# Reshaping a minibinder against a guanylate cyclase domain-containing protein

The target is a guanylate cyclase domain-containing protein, and the sequence used here may represent just one domain of it.

Target sequence: MAKKTNEKTNWKTSDKRFVAFLDILGFKDMVMRKSHENIYETLNHISKGKKLVEKAPEHDTISDKYKDAEVYVVSFSDSIVIFSKNDSFDNLRYFLLSTRWIFTTAFNNQIPLKGAIAHGEVSLNKSEQIYFGQPIIDAYLMEEDVNYMGIVAHNSIDSYLSKIADEKELKILEKMLFEDKTTLKCGSITHTNINWFKIVRPEGKDIPEVKDIKEKINLFKQSSSGTARKYVDNTLIMFEKIENEL

Starting minibinder, 69 residues: GIKINLEYDPDSVDQVEDPINMVLFLMTNVYFFENDKELMSALYDEYKKLMKILAKAEKKEKKRKKKKQ

The two are predicted to dock like this:
Amino acid sequence: MAKKTNEKTNWKTSDKRFVAFLDILGFKDMVMRKSHENIYETLNHISKGKKLVEKAPEHDTISDKYKDAEVYVVSFSDSIVIFSKNDSFDNLRYFLLSTRWIFTTAFNNQIPLKGAIAHGEVSLNKSEQIYFGQPIIDAYLMEEDVNYMGIVAHNSIDSYLSKIADEKELKILEKMLFEDKTTLKCGSITHTNINWFKIVRPEGKDIPEVKDIKEKINLFKQSSSGTARKYVDNTLIMFEKIENEL
Amino acid sequence: GIKINLEYDPDSVDQVEDPINMVLFLMTNVYFFENDKELMSALYDEYKKLMKILAKAEKKEKKRKKKKQ
């Protein structure tokens, strides 16, 4: 008996998922200094990124490669929350790709973000307006400790990753993630980070996905002060560290 | 080759950017996860074609803006 070719696994109300929590750096200052229309245009870049990552699994080429992986993106004011459908490896890799895409799309449009990711049980019930789970809280709290323009993993991600034994899957993750031994404010622990600095080079050609990263970071430096400047300076340090290791 | 199944007006800068971004997203996926050189080459060819279309749309937009002035 032939299966329906267009059926996807439904989202369960409650399931184990990956969660990303991203914030726009300096959004309060942005609102105070820019017109309503300019803020709307800024947020529209993020909205286009949300629509793309939610729609891409419907594309025939992507559908074959992702094997029923999906994300759901919620944004409000200066916060962006990304949920995977479940916690399969296919959903992990698509979640990492989607989170990276939204982050770099924002970066390329002069929207500095920082954030964190976590894993655990999440309930999503839109009709009752219930969005609840430990990993939402974990990502939110971890994001507060992030001190550069980057995406840092809560230890629930490290716990998930420690269970992966498949060498093919591990090699995939090595391309998307890096470990940082730099001490954070909360203590001296190694953190896994999403490598958003990695440049896509098909056939040895650079594509302008994240081209001119150092130059763009320096543009933020010229327009920031106080606490915001600290994040930019830390980002330059991290970029130079990772660039030398590439 | 690969054709992005998105309808767009080739004379509209905003609309041409949509399939370009989709191709870039697909290329990012292939680069990180699939390691499929044939698929990557086909996507890159489509990217180059779309970038030429974008350049033409940008010229038309500049011309329309000059007439408005």

The target's site is largely helical. It includes a nonpolar patch formed by Leu52, Val53, Ala56, Tyr94, Leu97 and Trp101, the basic residues Lys65, Arg93, Arg100 and Lys175, and a loop around Pro202. The binder's first helix supplies most of the contacts, while its second meets that loop.

All structures and binding changes described here are computed predictions, not measurements. Each mutant is made from the running best, initially the starting design, and compared with it.

## 1. Glu34 to Gln

Binder Glu34, on the first helix, rests against target Lys65 and forms a salt bridge with Arg93. With Gln here, predicted binding is about unchanged. Gln34 hydrogen-bonds to the target backbone at Thr61 and Ser63 and touches Tyr66, which may offset the lost charge pair.

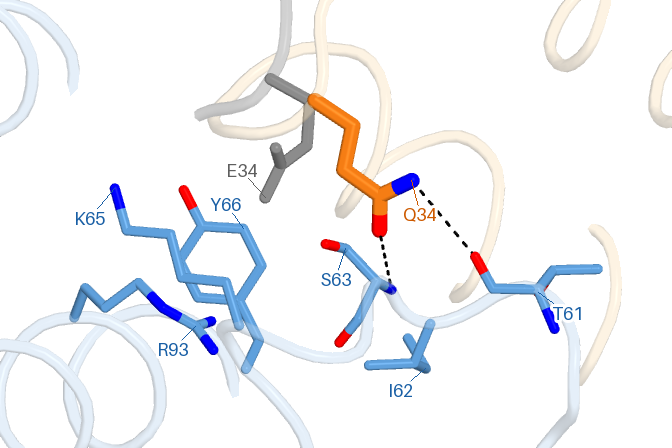
Glu34 to Gln, with the old side chain gray, the new one orange and target residues, including Lys65 and Arg93, blue. In every panel, a dashed line is a polar contact in that particular model; some don't hold up in repeat predictions, and the text doesn't count them.

## 2. Ile4 to His, Tyr31 to Phe, Tyr47 to Ser

The binder's loop residue Ile4 grazes target His59, its first-helix Tyr31 touches target Val200 and Arg201, and its second-helix Tyr47 meets target Ile207. The mutant is expected to be a comparable binder. His4 remains marginal, Phe31 lies against target Lys198 and Val200, and Ser47 makes no lasting contact. Neither the hydroxyl at 31 nor the ring at 47 appears essential.

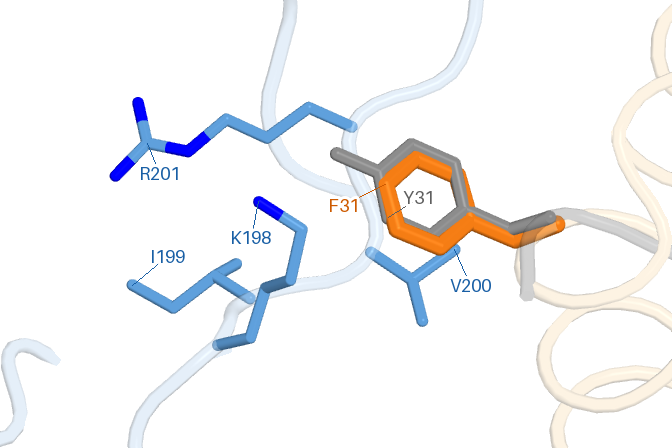
Tyr31 to Phe beside target Lys198, Val200 and Arg201.

## 3. Phe25 to Asn

Phe25, on the binder's first helix, sits among target Leu52, Val53, Ala56, Tyr94, Leu97 and Trp101. A far weaker binder is expected with Asn, and the mutant cannot be placed reliably on the target. A small polar amide is probably a poor replacement for a ring covering so much nonpolar surface.

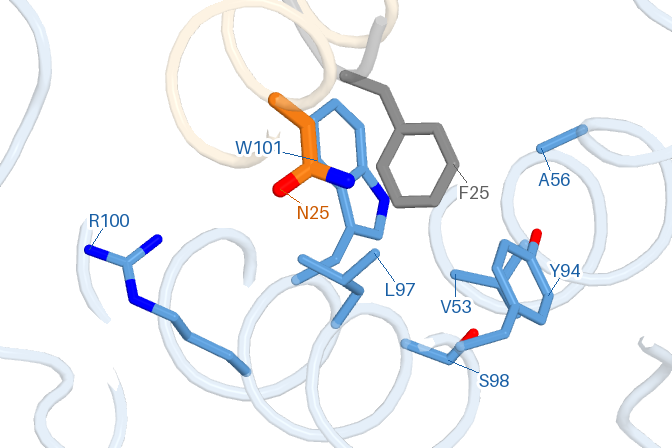
Phe25 to Asn with target Tyr94, Leu97 and Trp101.

## 4. Asn29 to Ala

Binder Asn29, on the first helix, hydrogen-bonds to target Tyr66 and touches both it and Leu97. The Ala mutant is expected to be a stronger binder and becomes the running best.

Ala29 keeps the contact with target Leu97. Binder Thr28 loses its hold there, but binder Leu26, Phe32 and Phe33 gain target Thr61, Leu97 and Leu173, respectively. Alanine favors helices, and its small size may let neighbors settle closer, outweighing the lost hydrogen bond.

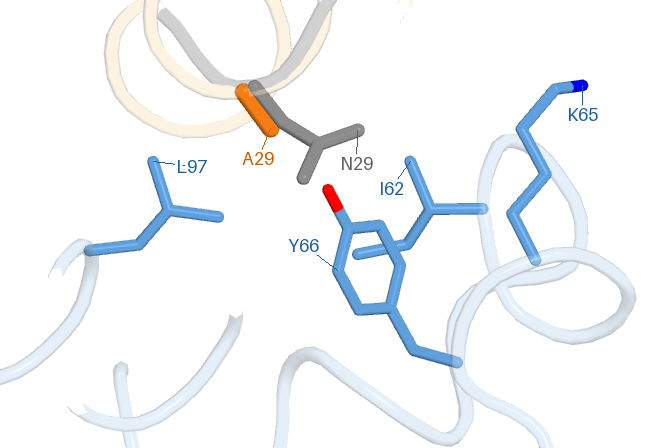
Asn29 to Ala near target Tyr66 and Leu97.

## 5. Leu6 to Arg

Leu6, in a binder loop, only brushes target His59. Arg is expected to make the binder neither stronger nor weaker. It finds no stable partner, suggesting that this side chain contributes little to the interface.

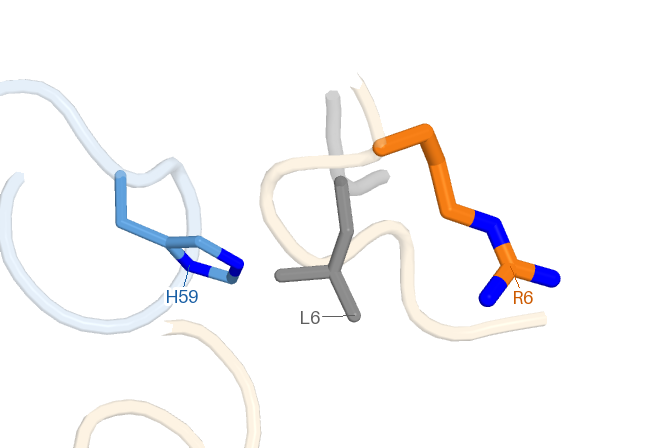
Leu6 to Arg with target His59.

## 6. Phe25 to Met

In the running best, binder Phe25 contacts target Leu52, Ala56, Tyr94, Leu97 and Trp101. The Met version is expected to be a much weaker binder. The binder shifts, Met25 holds no consistent contact, and neighboring Leu26 and Met27 lose contacts too. Hydrophobicity alone seems insufficient, perhaps because a flexible chain cannot reproduce a ring's broad, rigid face.

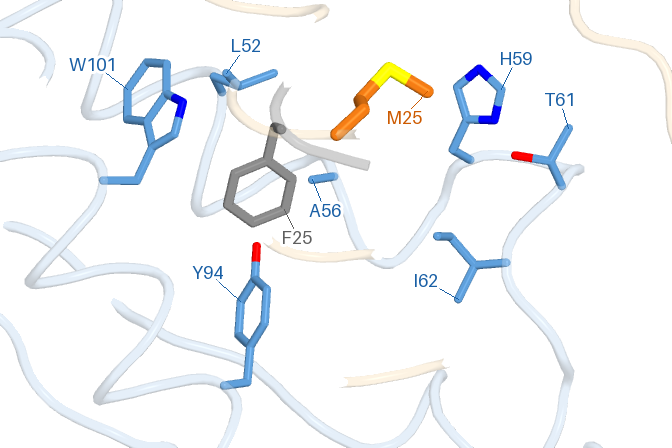
Phe25 to Met with target Leu52, Tyr94 and Trp101.

## 7. Phe25 to Val, Phe33 to Met, Tyr44 to Trp

Binder Phe25 covers the nonpolar patch, while Phe33, farther along the helix, touches target Arg93, Leu97, Ile172, Leu173 and Met176. Tyr44, on the binder's second helix, meets target Glu203 and Lys205. Together, the substitutions are expected to give a weaker binder.

On the target, Val25 reaches only Leu52 and Trp101, Met33 moves to Lys65 and Tyr66, and Trp44 retains Lys205. Reduced nonpolar coverage is a plausible cause, though the three effects cannot be separated.

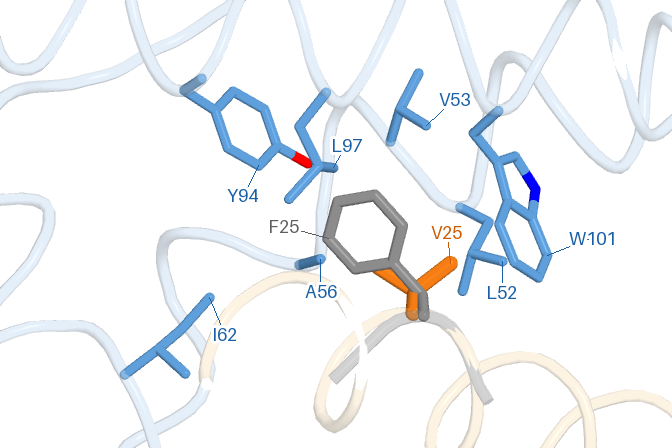
Phe25 to Val with target Leu52, Leu97 and Trp101.

## 8. Asn5 to Lys, Asn21 to Lys, Phe25 to Tyr

The binder's loop residue Asn5 hydrogen-bonds to target His59 and Asp60. On its first helix, Asn21 skims target Leu52 and Trp101, and Phe25 occupies the nonpolar patch. This mutant is expected to be a far weaker binder.

Both lysines make only glancing contact, and the hydrogen bonds from position 5 disappear. Tyr25, however, keeps the ring's contacts and hydrogen-bonds to target Tyr94 and Ser98. These contacts do not readily explain so large a drop.

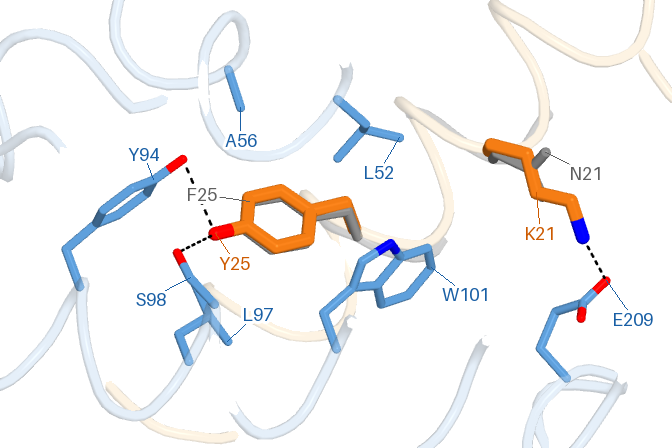
Phe25 to Tyr and Asn21 to Lys with target Leu52, Tyr94, Ser98 and Trp101.

## 9. Phe25 to Tyr

Here binder Phe25, on the patch around target Tyr94 and Trp101, changes alone. A binder of similar strength is expected, so the running best keeps Phe. Tyr25 again preserves the ring's contacts and hydrogen-bonds to target Tyr94 and Ser98, perhaps just repaying the cost of stripping water from its hydroxyl. The previous mutant's decline therefore probably involves one or both lysines.

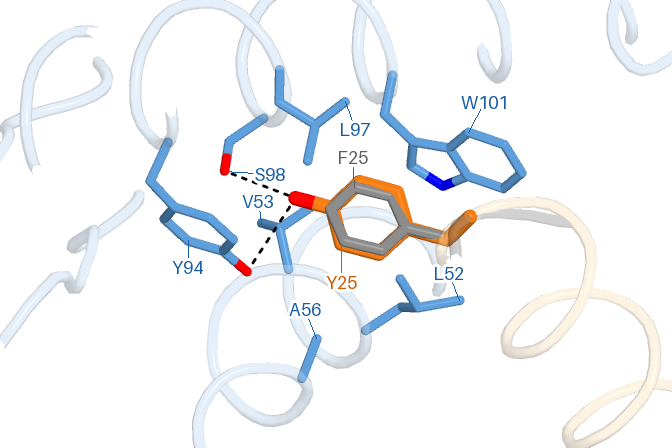
Phe25 to Tyr among target Tyr94, Ser98 and Trp101.

## 10. Met22 to Lys, Phe25 to Lys, Phe32 to Tyr

Along the binder's first helix, Met22 touches target Ala56 and His59, Phe25 covers the nonpolar patch, and Phe32 meets target Leu97, Arg100, Lys175, Met176 and Lys198. The combination is expected to be a much weaker binder, with no trustworthy bound arrangement. Burying a charge at 25 would probably be costly, although the other substitutions may contribute.

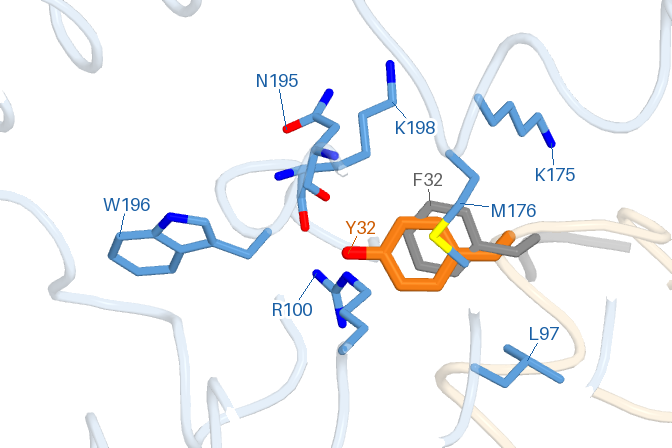
Phe32 to Tyr, overlaid on the running best's pose, with target Arg100, Lys175 and Met176.

## 11. Leu6 to Ile, Thr28 to Glu, Glu34 to Asp

Binder Leu6 grazes target His59, and first-helix Thr28 only lightly touches target Leu97, Arg100 and Trp101. Binder Glu34 contacts target Lys65, hydrogen-bonds to Tyr66 and pairs with Arg93. A stronger binder is expected, and all three substitutions join Ala29 in the running best.

Glu28 forms a salt bridge with target Arg100 and lies against Trp101 and Val200. Ile6 has no persistent contact, and Asp34 keeps only target Lys65. Glutamate's reach and charge at 28 offer a plausible explanation, but no mutant isolates that substitution.

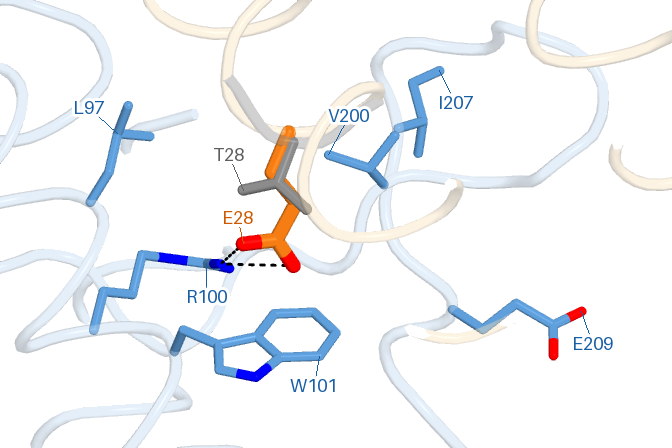
Thr28 to Glu with target Arg100, Trp101 and Val200.

## 12. Tyr44 to Trp

Binder Tyr44 now rests on target Pro202 and Glu203. Expected binding stays about level with Trp. The larger ring touches the same loop residues, so its extra surface apparently goes unused.

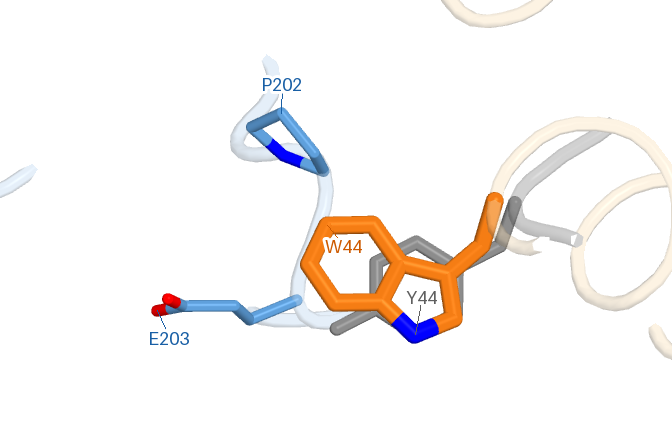
Tyr44 to Trp beside target Pro202 and Glu203.

## 13. Asn21 to Val

Binder Asn21 now leans on target Trp101. The Val mutant is expected to be about as strong a binder. Val21 adds target Leu52, but binder Phe32 and Phe33 both lose target Leu97, so gains and losses may cancel.

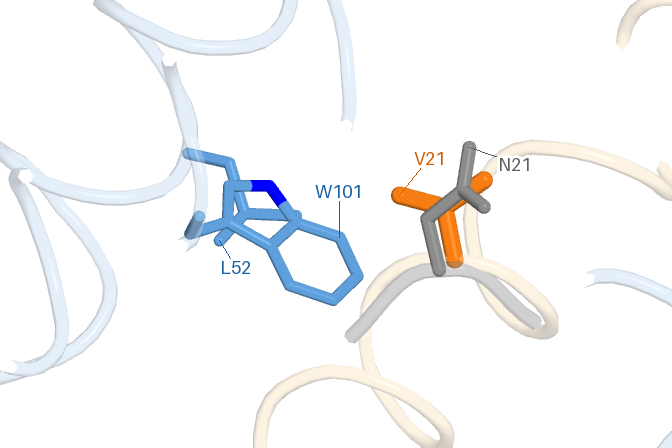
Asn21 to Val with target Leu52 and Trp101.

## 14. Tyr31 to Asn, Asp36 to Gln, Tyr47 to Val

Binder Tyr31 touches target Val200 and Lys175, hydrogen-bonding to the latter through its own backbone. The binder's loop residue Asp36 brushes target Lys65, and its Tyr47 meets target Pro202. The result is expected to be a weaker binder.

Asn31 keeps the backbone bond and target Val200 but no longer lies against Lys175. Gln36 has no regular partner, and Val47 touches target Ile207. Losing the ring at 31 may matter, since mutant 2 tolerates Phe there alongside a small residue at 47, but the cause is not isolated.

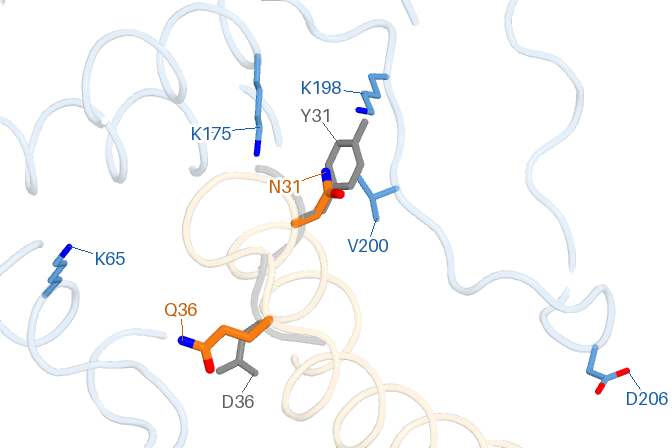
Tyr31 to Asn and Asp36 to Gln with target Lys65, Lys175 and Val200.

## 15. Asp34 to Trp

Binder Asp34 contacts only target Lys65. With Trp, the design is expected to be an equivalent binder. Trp34 spreads across target Thr61, Ile62, Lys65 and Tyr66 and hydrogen-bonds to Tyr66. The contacts do not explain why this brings no predicted gain, though the position also tolerates Gln.

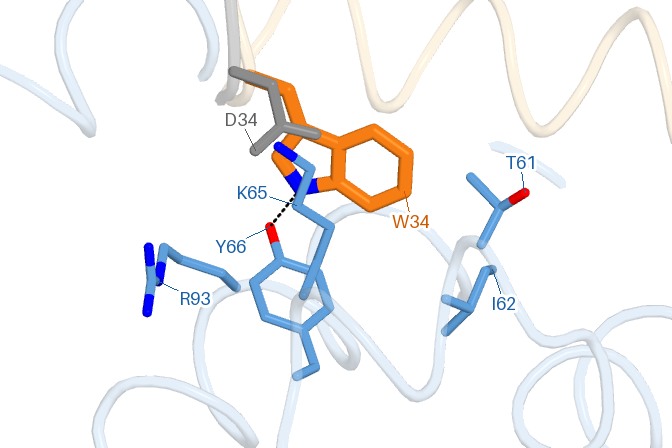
Asp34 to Trp with target Thr61, Ile62, Lys65 and Tyr66.

## 16. Ile4 to Asn, Met22 to Phe, Phe25 to Glu

Binder Ile4 skims target His59, binder Met22 touches target Leu52 and Ala56, and binder Phe25 covers the nonpolar patch. A far weaker binder is expected, and no dependable placement emerges. As with Lys, a charge at 25 probably suits the patch poorly, though the accompanying substitutions prevent firm attribution.

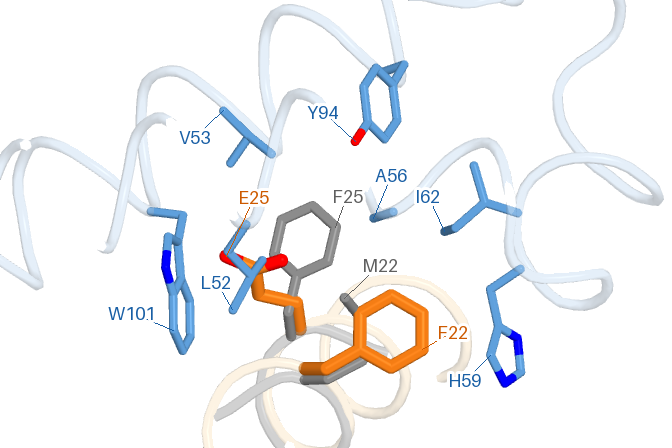
Phe25 to Glu and Met22 to Phe, overlaid on the running best's pose, with target Leu52, Ala56 and Trp101.

## 17. Phe32 to Tyr

Binder Phe32 sits among target Leu97, Arg100, Lys175 and Met176. Adding a hydroxyl is expected to make it a weaker binder. Tyr32 hydrogen-bonds to target Arg100 and gains Val200 but leaves Leu97, while binder Tyr31 and Phe33 lose packing against target Lys175 and Leu173, respectively. Accommodating the hydroxyl probably costs more than its hydrogen bond returns.

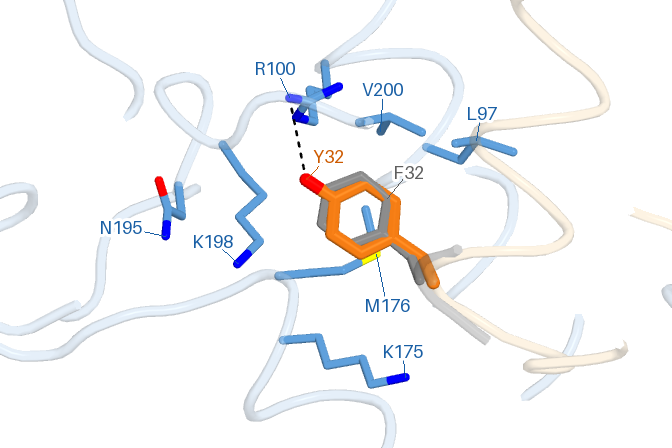
Phe32 to Tyr with target Leu97, Arg100, Lys175 and Val200.

## What this target wants from a binder

The overall best is mutant 11, carrying Leu6 to Ile, Thr28 to Glu, Asn29 to Ala and Glu34 to Asp. It is expected to be a stronger binder than the starting design, and its interface is predicted with confidence.

Final sequence: GIKINIEYDPDSVDQVEDPINMVLFLMEAVYFFDNDKELMSALYDEYKKLMKILAKAEKKEKKRKKKKQ

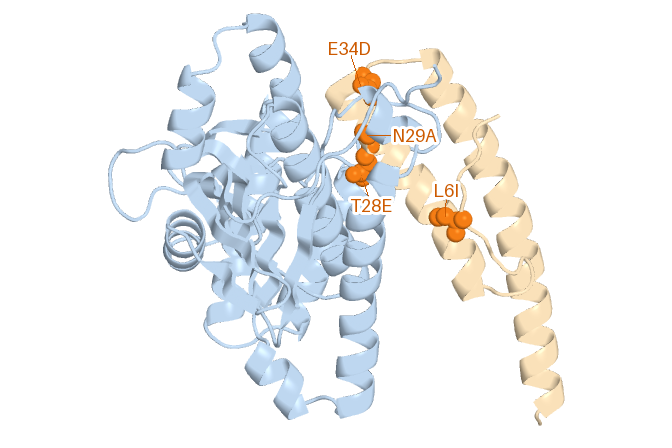
The final complex, with the target pale blue, the binder pale orange and side chains that differ from the start as orange spheres.

The predictions favor an interface carried by aromatic residues on the binder's first helix. The clearest preference is Phe or Tyr at 25, against the target patch around Tyr94, Leu97 and Trp101. Phe is preferred to Tyr at 32, and Ala to Asn at 29. Combined substitutions give more tentative support to Glu at 28 beside target Arg100, a ring at 31, and Phe at 33 against target Ile172 and Met176.

Binder positions 6, 34 and 44 appear tolerant, and larger side chains there bring no predicted gain. The predictions argue against any of the nonaromatic replacements tried at 25, whether polar, charged or hydrophobic, and caution against introducing lysines at 5 and 21 together. Overall, they favor preserving close nonpolar packing over adding hydrogen bonds.